# A minibinder for an archaeal winged helix-turn-helix protein

The target is an ArnR1-like winged helix-turn-helix domain-containing protein from Archaea.

Target sequence: MRIISDILSVILDEGETNKTTLLHRANLDSRLLNKYLSRLCNAGLIEVENRKGKMSVRITDKGTRFIVLYKELRQMVNGKVEAVKDSTNKARKNI

Starting binder sequence: MREEEEEEDDDDDDDEEEIEEVAEKARRLIREFAPQVKNNPDALAKYRLLVAFLRLLAEIRRAA

Predicted starting complex, target first:
Amino acid sequence: MRIISDILSVILDEGETNKTTLLHRANLDSRLLNKYLSRLCNAGLIEVENRKGKMSVRITDKGTRFIVLYKELRQMVNGKVEAVKDSTNKARKNI
Amino acid sequence: MREEEEEEDDDDDDDEEEIEEVAEKARRLIREFAPQVKNNPDALAKYRLLVAFLRLLAEIRRAA
């Protein structure tokens, strides 16, 4: 999930970007990046354009909505600050 | 148990486990807000957001 959010966030910040920028900013190797780009494209979150062997990537409206919704979810989790010992909601209150 | 695997890589398996964790957190929040939606517009908005997120997440999981 972190990898997906990092990729989408880079693309959103850059607007339209390329594979080299994504490799460096998302801190991924080329094989792993290609797998995620294919997955995100198939899901309709990004668009990939190939021009003379150069890859150009940009985010779709669906992809923008996904990253916004994901960030909102993270804020909900952060707003519920809890000293989780071993799990998120394990009812271990037999003190 | 049988053993007939040609494991090429498991990088996607690690991310898939994290995706399931995020989905579970969303489901827990849905359960928390669902009883409140009748009387709390803020809870309704959060409930709808979480449902929309899970739908998009499911599309990503199917695209694998």

All structures here are computed, and the effects on binding are estimates that no experiment has tested.

## The binder's second helix and its neighbors

Will A52→E + A64→Q let the starting binder engage the target more strongly?

Result: Yes, it is predicted to bind more strongly, and this design becomes the current lead. On the second helix, A52 only grazes target R65 and L69, whereas glutamate rests against both and forms a salt bridge with the arginine. At the binder's tip, Q64 touches target R39 more lightly than alanine does. The new charge pair plausibly helps, though neither edit is tested alone.

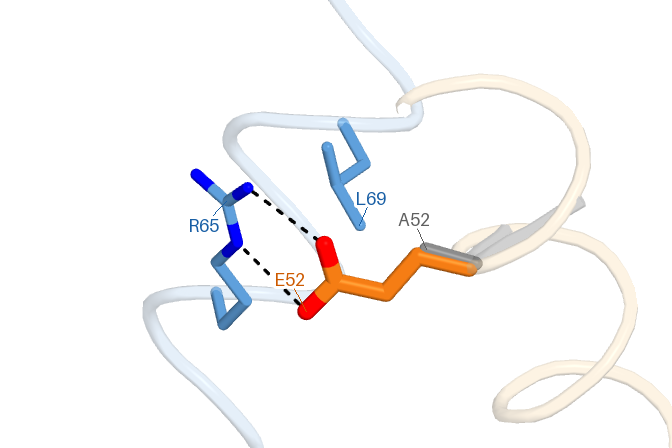
A52→E beside target R65 and L69, with the old side chain gray, the new one orange and target residues blue. Dashes in these pictures mark polar contacts in a single prediction; a bond that most other predictions lack is treated as absent in the text.

Would L29→F + A63→R hurt the binder's grip on the target?

Result: Yes, it is expected to weaken binding. On the first helix, F29 extends leucine's contact with target M76 to L73, V77 and K80. Near the tip, R63 loses alanine's fit against target N42 and A43, a spot that may suit a small side chain.

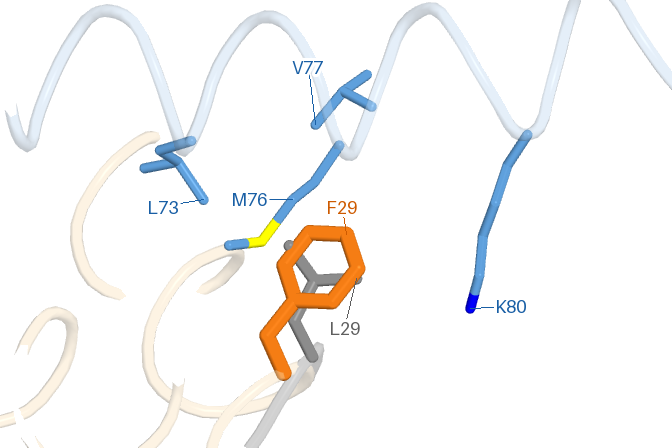
L29→F beside target L73, M76, V77 and K80.

How does K25→W + L49→Y compare with the current lead?

Result: It is predicted to underperform. W25 reaches beyond target V77 to K80 and V81, but Y49 keeps only target L69, giving up E72 and M76. Binder E18 also loses a hydrogen bond to the backbone of target R2. A bulky ring may fit poorly at position 49.

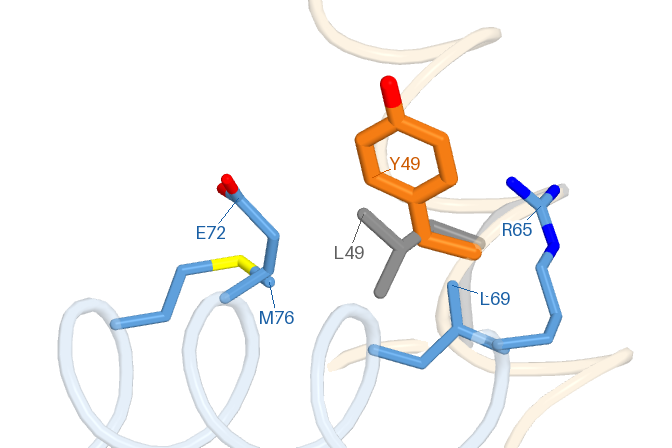
L49→Y beside target R65, L69, E72 and M76.

Will E52→P + L56→Y make the binder hold the target more strongly?

Result: No, much less strongly, according to the prediction. P52 gives up the salt bridge to target R65 and the contact with L69, while Y56 trades target R65 for L69. Proline lacks the backbone hydrogen that a helix relies on, so it may also distort the second helix.

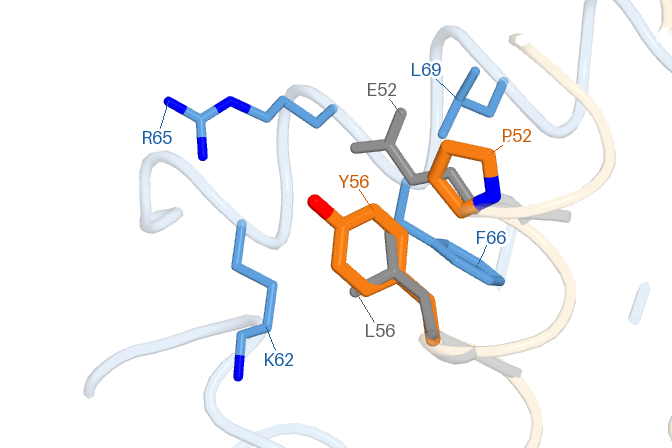
E52→P + L56→Y beside target K62, R65, F66 and L69.

Would E16→Q + E18→D + I60→Y loosen the binder's grip?

Result: No, it is predicted to improve binding, and all three edits are carried forward. Late in the second helix, I60 lies against target L45 and F66, whereas tyrosine meets target I4, R39 and A43. Binder Q64 gains a hydrogen bond to the backbone of target R39. Q16 drops its salt bridge to that arginine, and D18 holds target M1 but releases R2. The ring's broad face may outweigh these losses, but its effect is not isolated.

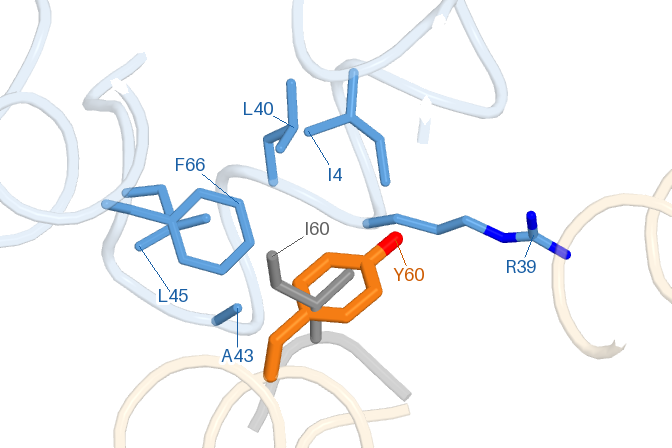
I60→Y among target I4, R39, A43, L45 and F66.

## The hydrophobic center and its charged border

How does D11→S + D15→T + F53→D + L56→F fare against the current lead?

Result: It is predicted to do far worse. The binder cannot be placed reliably, so its new contacts are unknown. In the lead, D11 and D15 pair with target K35 and R39, F53 nestles against target L69, Y70 and L73, and L56 meets target K62, R65 and F66. Removing those acids and putting a charge on a hydrophobic patch could both be costly.

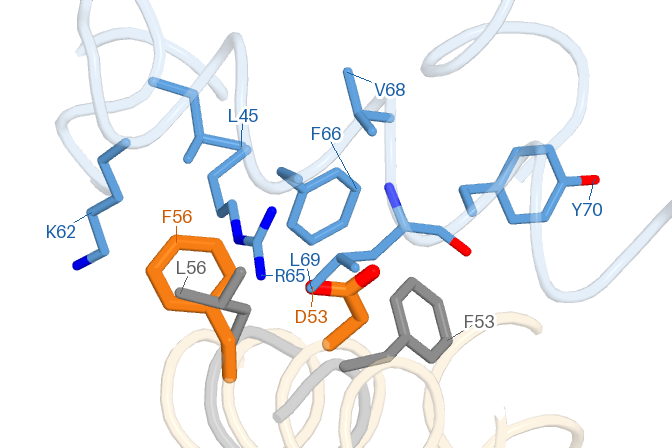
F53→D + L56→F laid onto the earlier design's pose, near target K62, R65, F66, L69 and Y70.

Will E32→D + L50→F + E59→Y strengthen the interaction?

Result: No, modelled binding is much weaker. The shorter D32 loses the salt bridge to target K80, and Y59 touches target A43 and K62 without pairing with the lysine's charge. F50 adds target L73 to its contact with M76, but binder L49 slips off that methionine and binder D15 loses its bridge to target R39. Extra hydrophobic contact apparently does not make up for the losses.

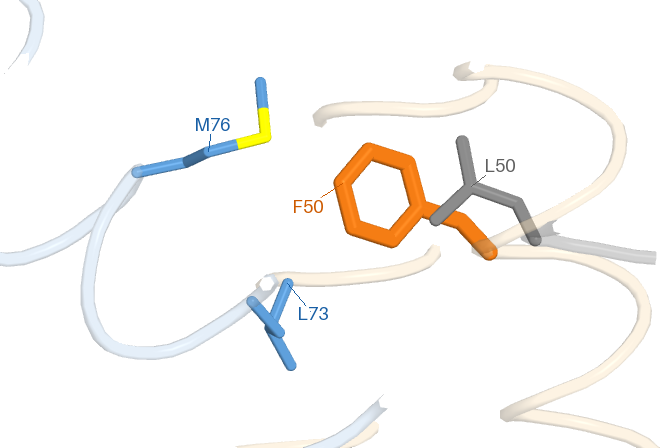
L50→F beside target L73 and M76.

Would V22→R + E59→D harm the binder's hold?

Result: Yes, weaker binding is predicted. V22, midway along the first helix, sits against target M1 and Y70, while arginine leaves the methionine for target L73. D59 retains the salt bridge to target K62, so a long, charged side chain in a largely nonpolar site is the likelier problem.

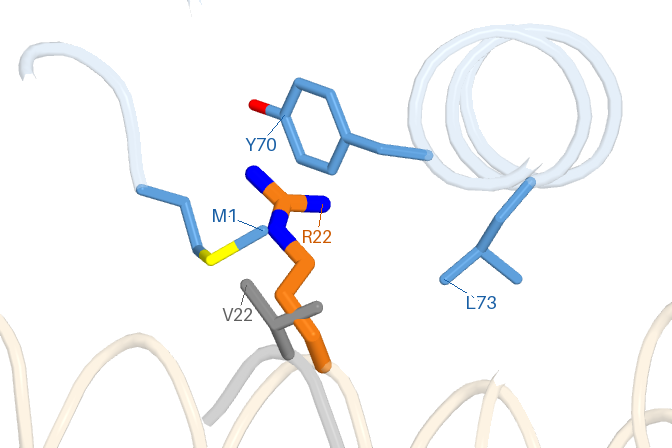
V22→R beside target M1, Y70 and L73.

How does E8→D + D12→S + D18→E + L49→S measure up to the current lead?

Result: It is predicted to outperform the lead and takes its place. S49 exchanges leucine's contacts with target L69 and M76 for a hydrogen bond to target E72, suggesting that a small polar group suits this border. S12 replaces salt bridges to target K35 and R39 with a hydrogen bond to the latter. The restored E18 still bonds to the backbone of target M1, and position 8 makes no lasting contact either way. Binder F53 also gains target F66. No single edit can take the credit.

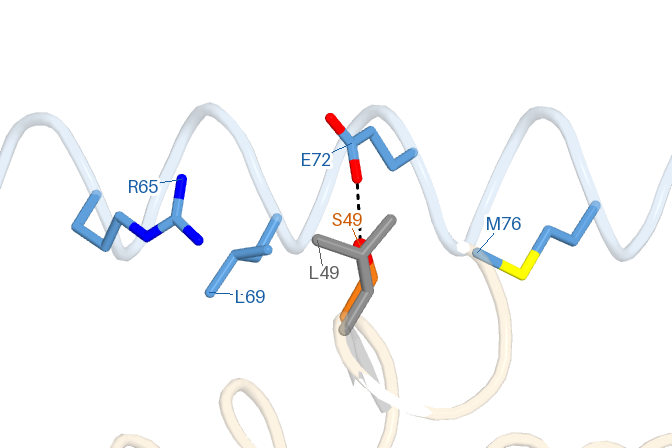
L49→S beside target R65, L69, E72 and M76.

Will V22→T + L29→A + F33→L + E52→D let the binder engage more strongly?

Result: No, it is expected to bind less strongly. T22 preserves valine's contacts, but A29 no longer reaches target M76 and K80, and L33 loses a faint touch on that methionine. D52 keeps the salt bridge to target R65 without glutamate's snug fit against it and target L69. The smaller side chains seem to leave this surface poorly covered.

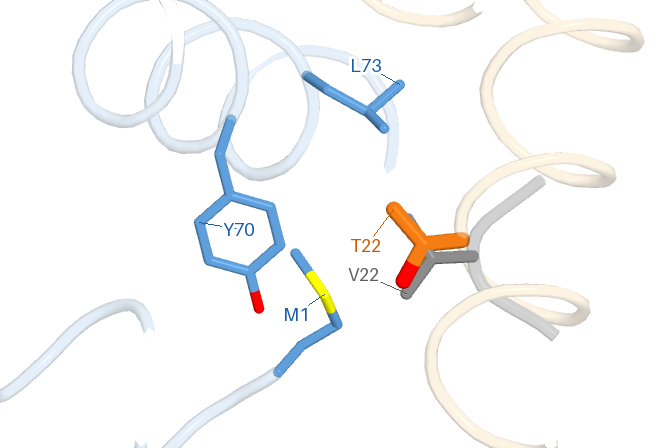
V22→T beside target M1, Y70 and L73.

## Around target R39 and the target's N-terminus

Would V22→I + L29→E + Y60→I hurt the binder's grip?

Result: Yes, predicted binding falls sharply. I22 keeps valine's partners, while E29 swaps nonpolar contact with target M76 and K80 for a salt bridge to the lysine. I60 leaves target I4, R39 and A43 for L45 and F66, and binder S49 and Q64 lose their hydrogen bonds to the target. A new charge pair need not compensate for lost packing.

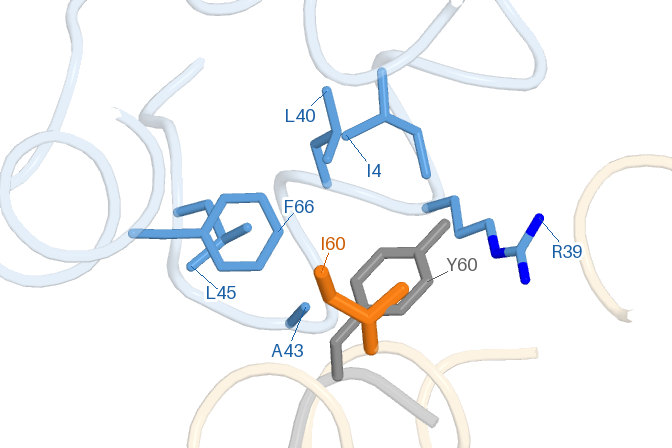
Y60→I among target I4, R39, A43, L45 and F66.

Where does D15→I + K25→E + Y60→I stand relative to the current lead?

Result: It is predicted to fall far behind. On the first helix, I15 touches target Y36 and R39 but cannot form aspartate's salt bridge. E25 settles against target V77, while I60 again abandons target I4 and R39, and binder Q64 again loses its hydrogen bond. A poorer hold around the arginine may explain the drop.

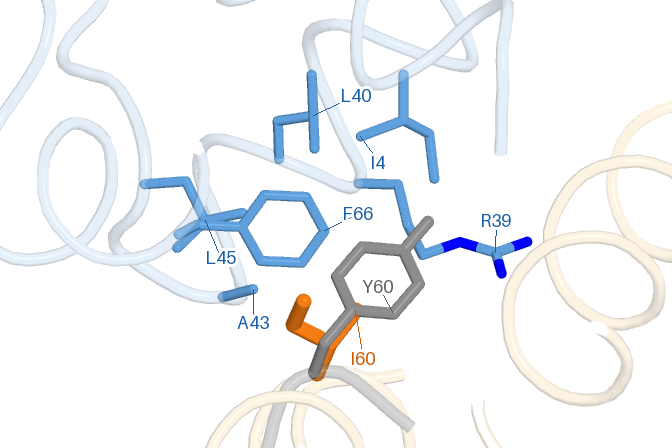
Y60→I with target I4, R39, L40, A43, L45 and F66.

Will D15→I + K25→E + F53→L tighten the interaction?

Result: No, computed binding is far weaker. I15 and E25 broaden their contacts, but the salt bridge from position 15 to target R39 disappears, as does the one from binder D11 to target K35. At the center, L53 keeps target L69 and L73 while losing F66 and Y70, aromatic partners that may favor another ring.

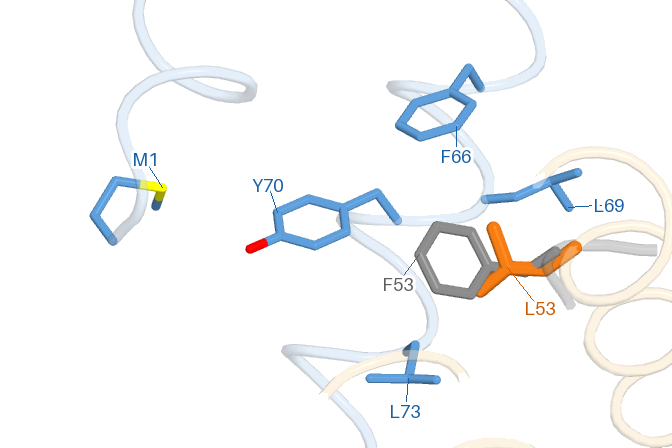
F53→L beside target F66, L69, Y70 and L73.

Would D15→I + K46→R weaken the binder's hold?

Result: Yes, a large loss is predicted. R46, early in the second helix, leans on target M76 just as lysine does. I15 retains target Y36 but loses the bridge to R39, and binder D11 detaches from target K35. The contacts point toward the missing aspartate.

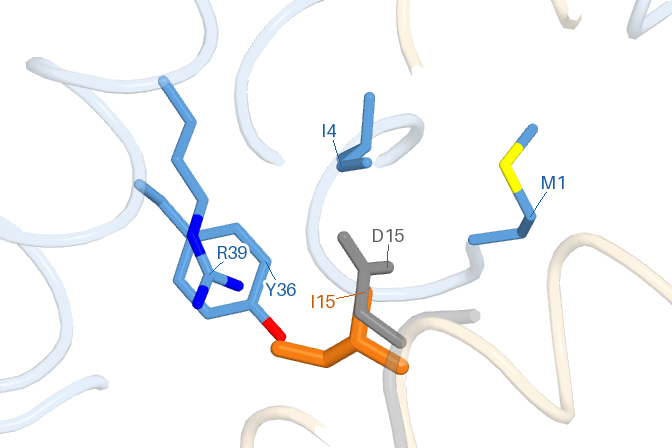
D15→I beside target M1, I4, Y36 and R39.

How does I19→Y + V22→I + E59→R compare with the current lead?

Result: It is expected to underperform by a wide margin. Y19 adds target I4 to its contact with M1, and I22 loses target Y70. R59 bonds to the backbone of target A43 but puts a positive charge beside target K62, probably turning attraction into repulsion. The binder shifts, and its D11 and D15 salt bridges break.

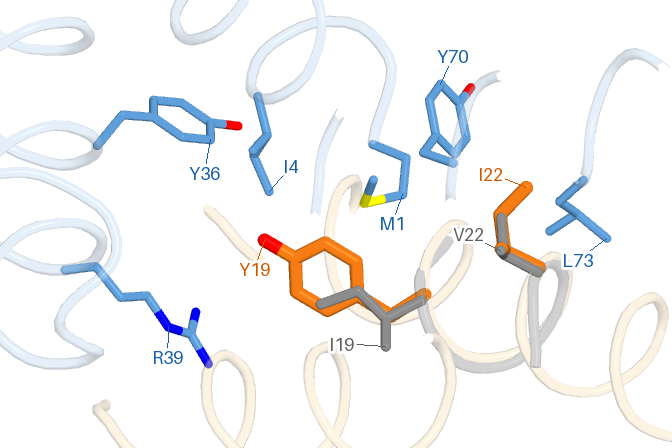
I19→Y + V22→I near target M1, I4, Y36 and Y70.

## The flanks of the interface

Will E32→K + K46→R let the binder engage the target more strongly?

Result: No, it is predicted to bind about as strongly, so the current lead stays. K32 loses the salt bridge to target K80, which suggests that this pair matters little. R46 maintains contact with target M76. Its tolerance here further implicates D15→I in the earlier D15→I + K46→R design.

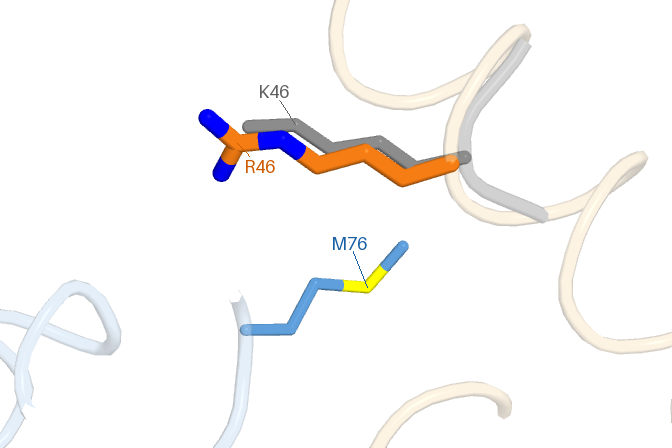
K46→R beside target M76.

Would S12→P + L29→M + A63→G hurt the binder's grip?

Result: Yes, modelled binding weakens. P12 loses serine's hydrogen bond to target R39, M29 only skims target L73, M76 and K80, and G63 gives up target A43 for a glancing touch on N42. The binder's D11 and D15 salt bridges also vanish. Proline and glycine may unsettle the helices as well as removing contacts.

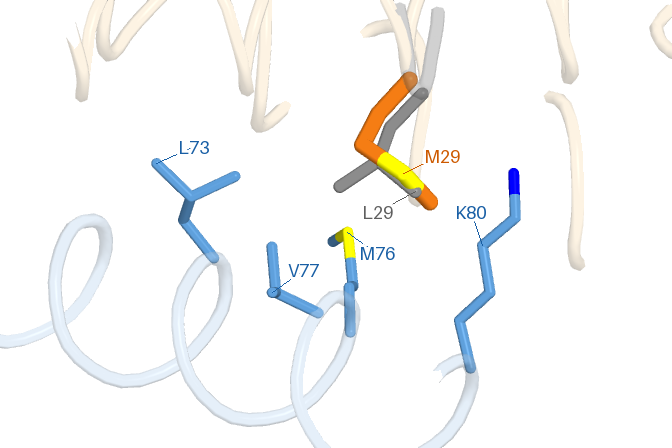
L29→M beside target L73, M76, V77 and K80.

How does D15→I + V22→I fare against the current lead?

Result: It is predicted to do much worse. I22 adds target L73 to M1 and Y70, though binder A26 loses its contact with that leucine. I15 keeps only target Y36, and the bridges to target R39 and K35 are gone. This fits a need for aspartate at position 15, although V22→I may contribute.

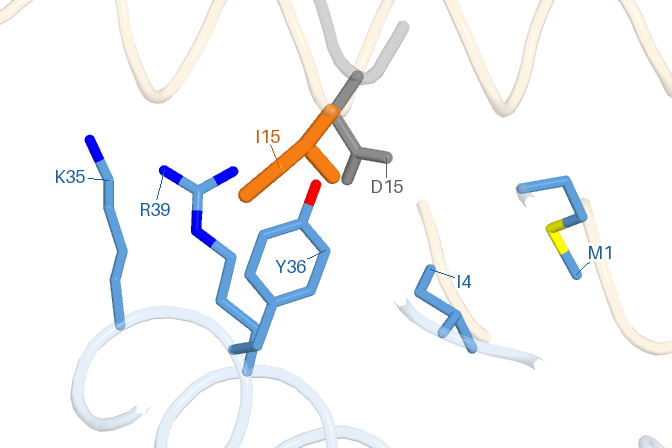
D15→I near target K35, Y36 and R39.

## The whole interface

The best design is the lead established by E8→D + D12→S + D18→E + L49→S, and it is predicted to bind far better than the start. Its net edits are E8→D + D12→S + E16→Q + L49→S + A52→E + I60→Y + A64→Q.

Final binder sequence: MREEEEEDDDDSDDDQEEIEEVAEKARRLIREFAPQVKNNPDALAKYRSLVEFLRLLAEYRRAQ

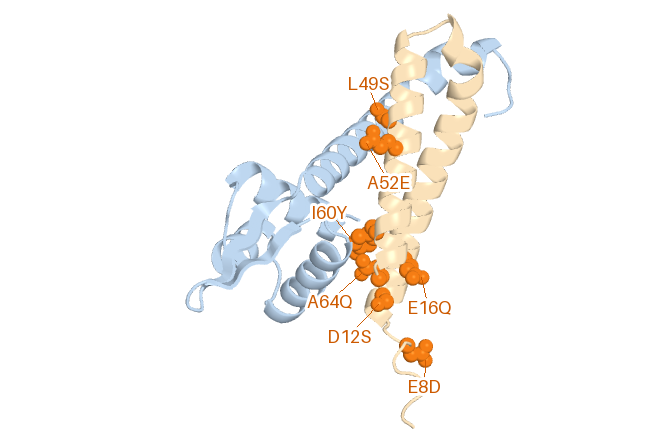
The final complex, with the target pale blue, the binder pale orange and side chains that differ from the start as orange spheres.

The predictions favor a hydrophobic center bordered by acids that meet the target's basic residues, though grouped edits make each position's role an inference. In the center, they favor aromatic F53 against target F66, L69, Y70 and L73, supported by compact V22 and leucines at binder positions 29, 50 and 56. Near the tip, they favor Y60 against target I4, R39 and A43, with a small alanine at binder position 63.

Along the border, the clearest preference is for D15 opposite target R39, accompanied by D11 at target K35, E52 at target R65 and E59 at target K62. Small, polar S49 appears to suit target E72, while binder positions 32 and 46 tolerate some change. The predictions argue against a hydrophobic replacement for D15, charges at binder positions 22 and 53, a positive charge facing target K62, and proline in the helices.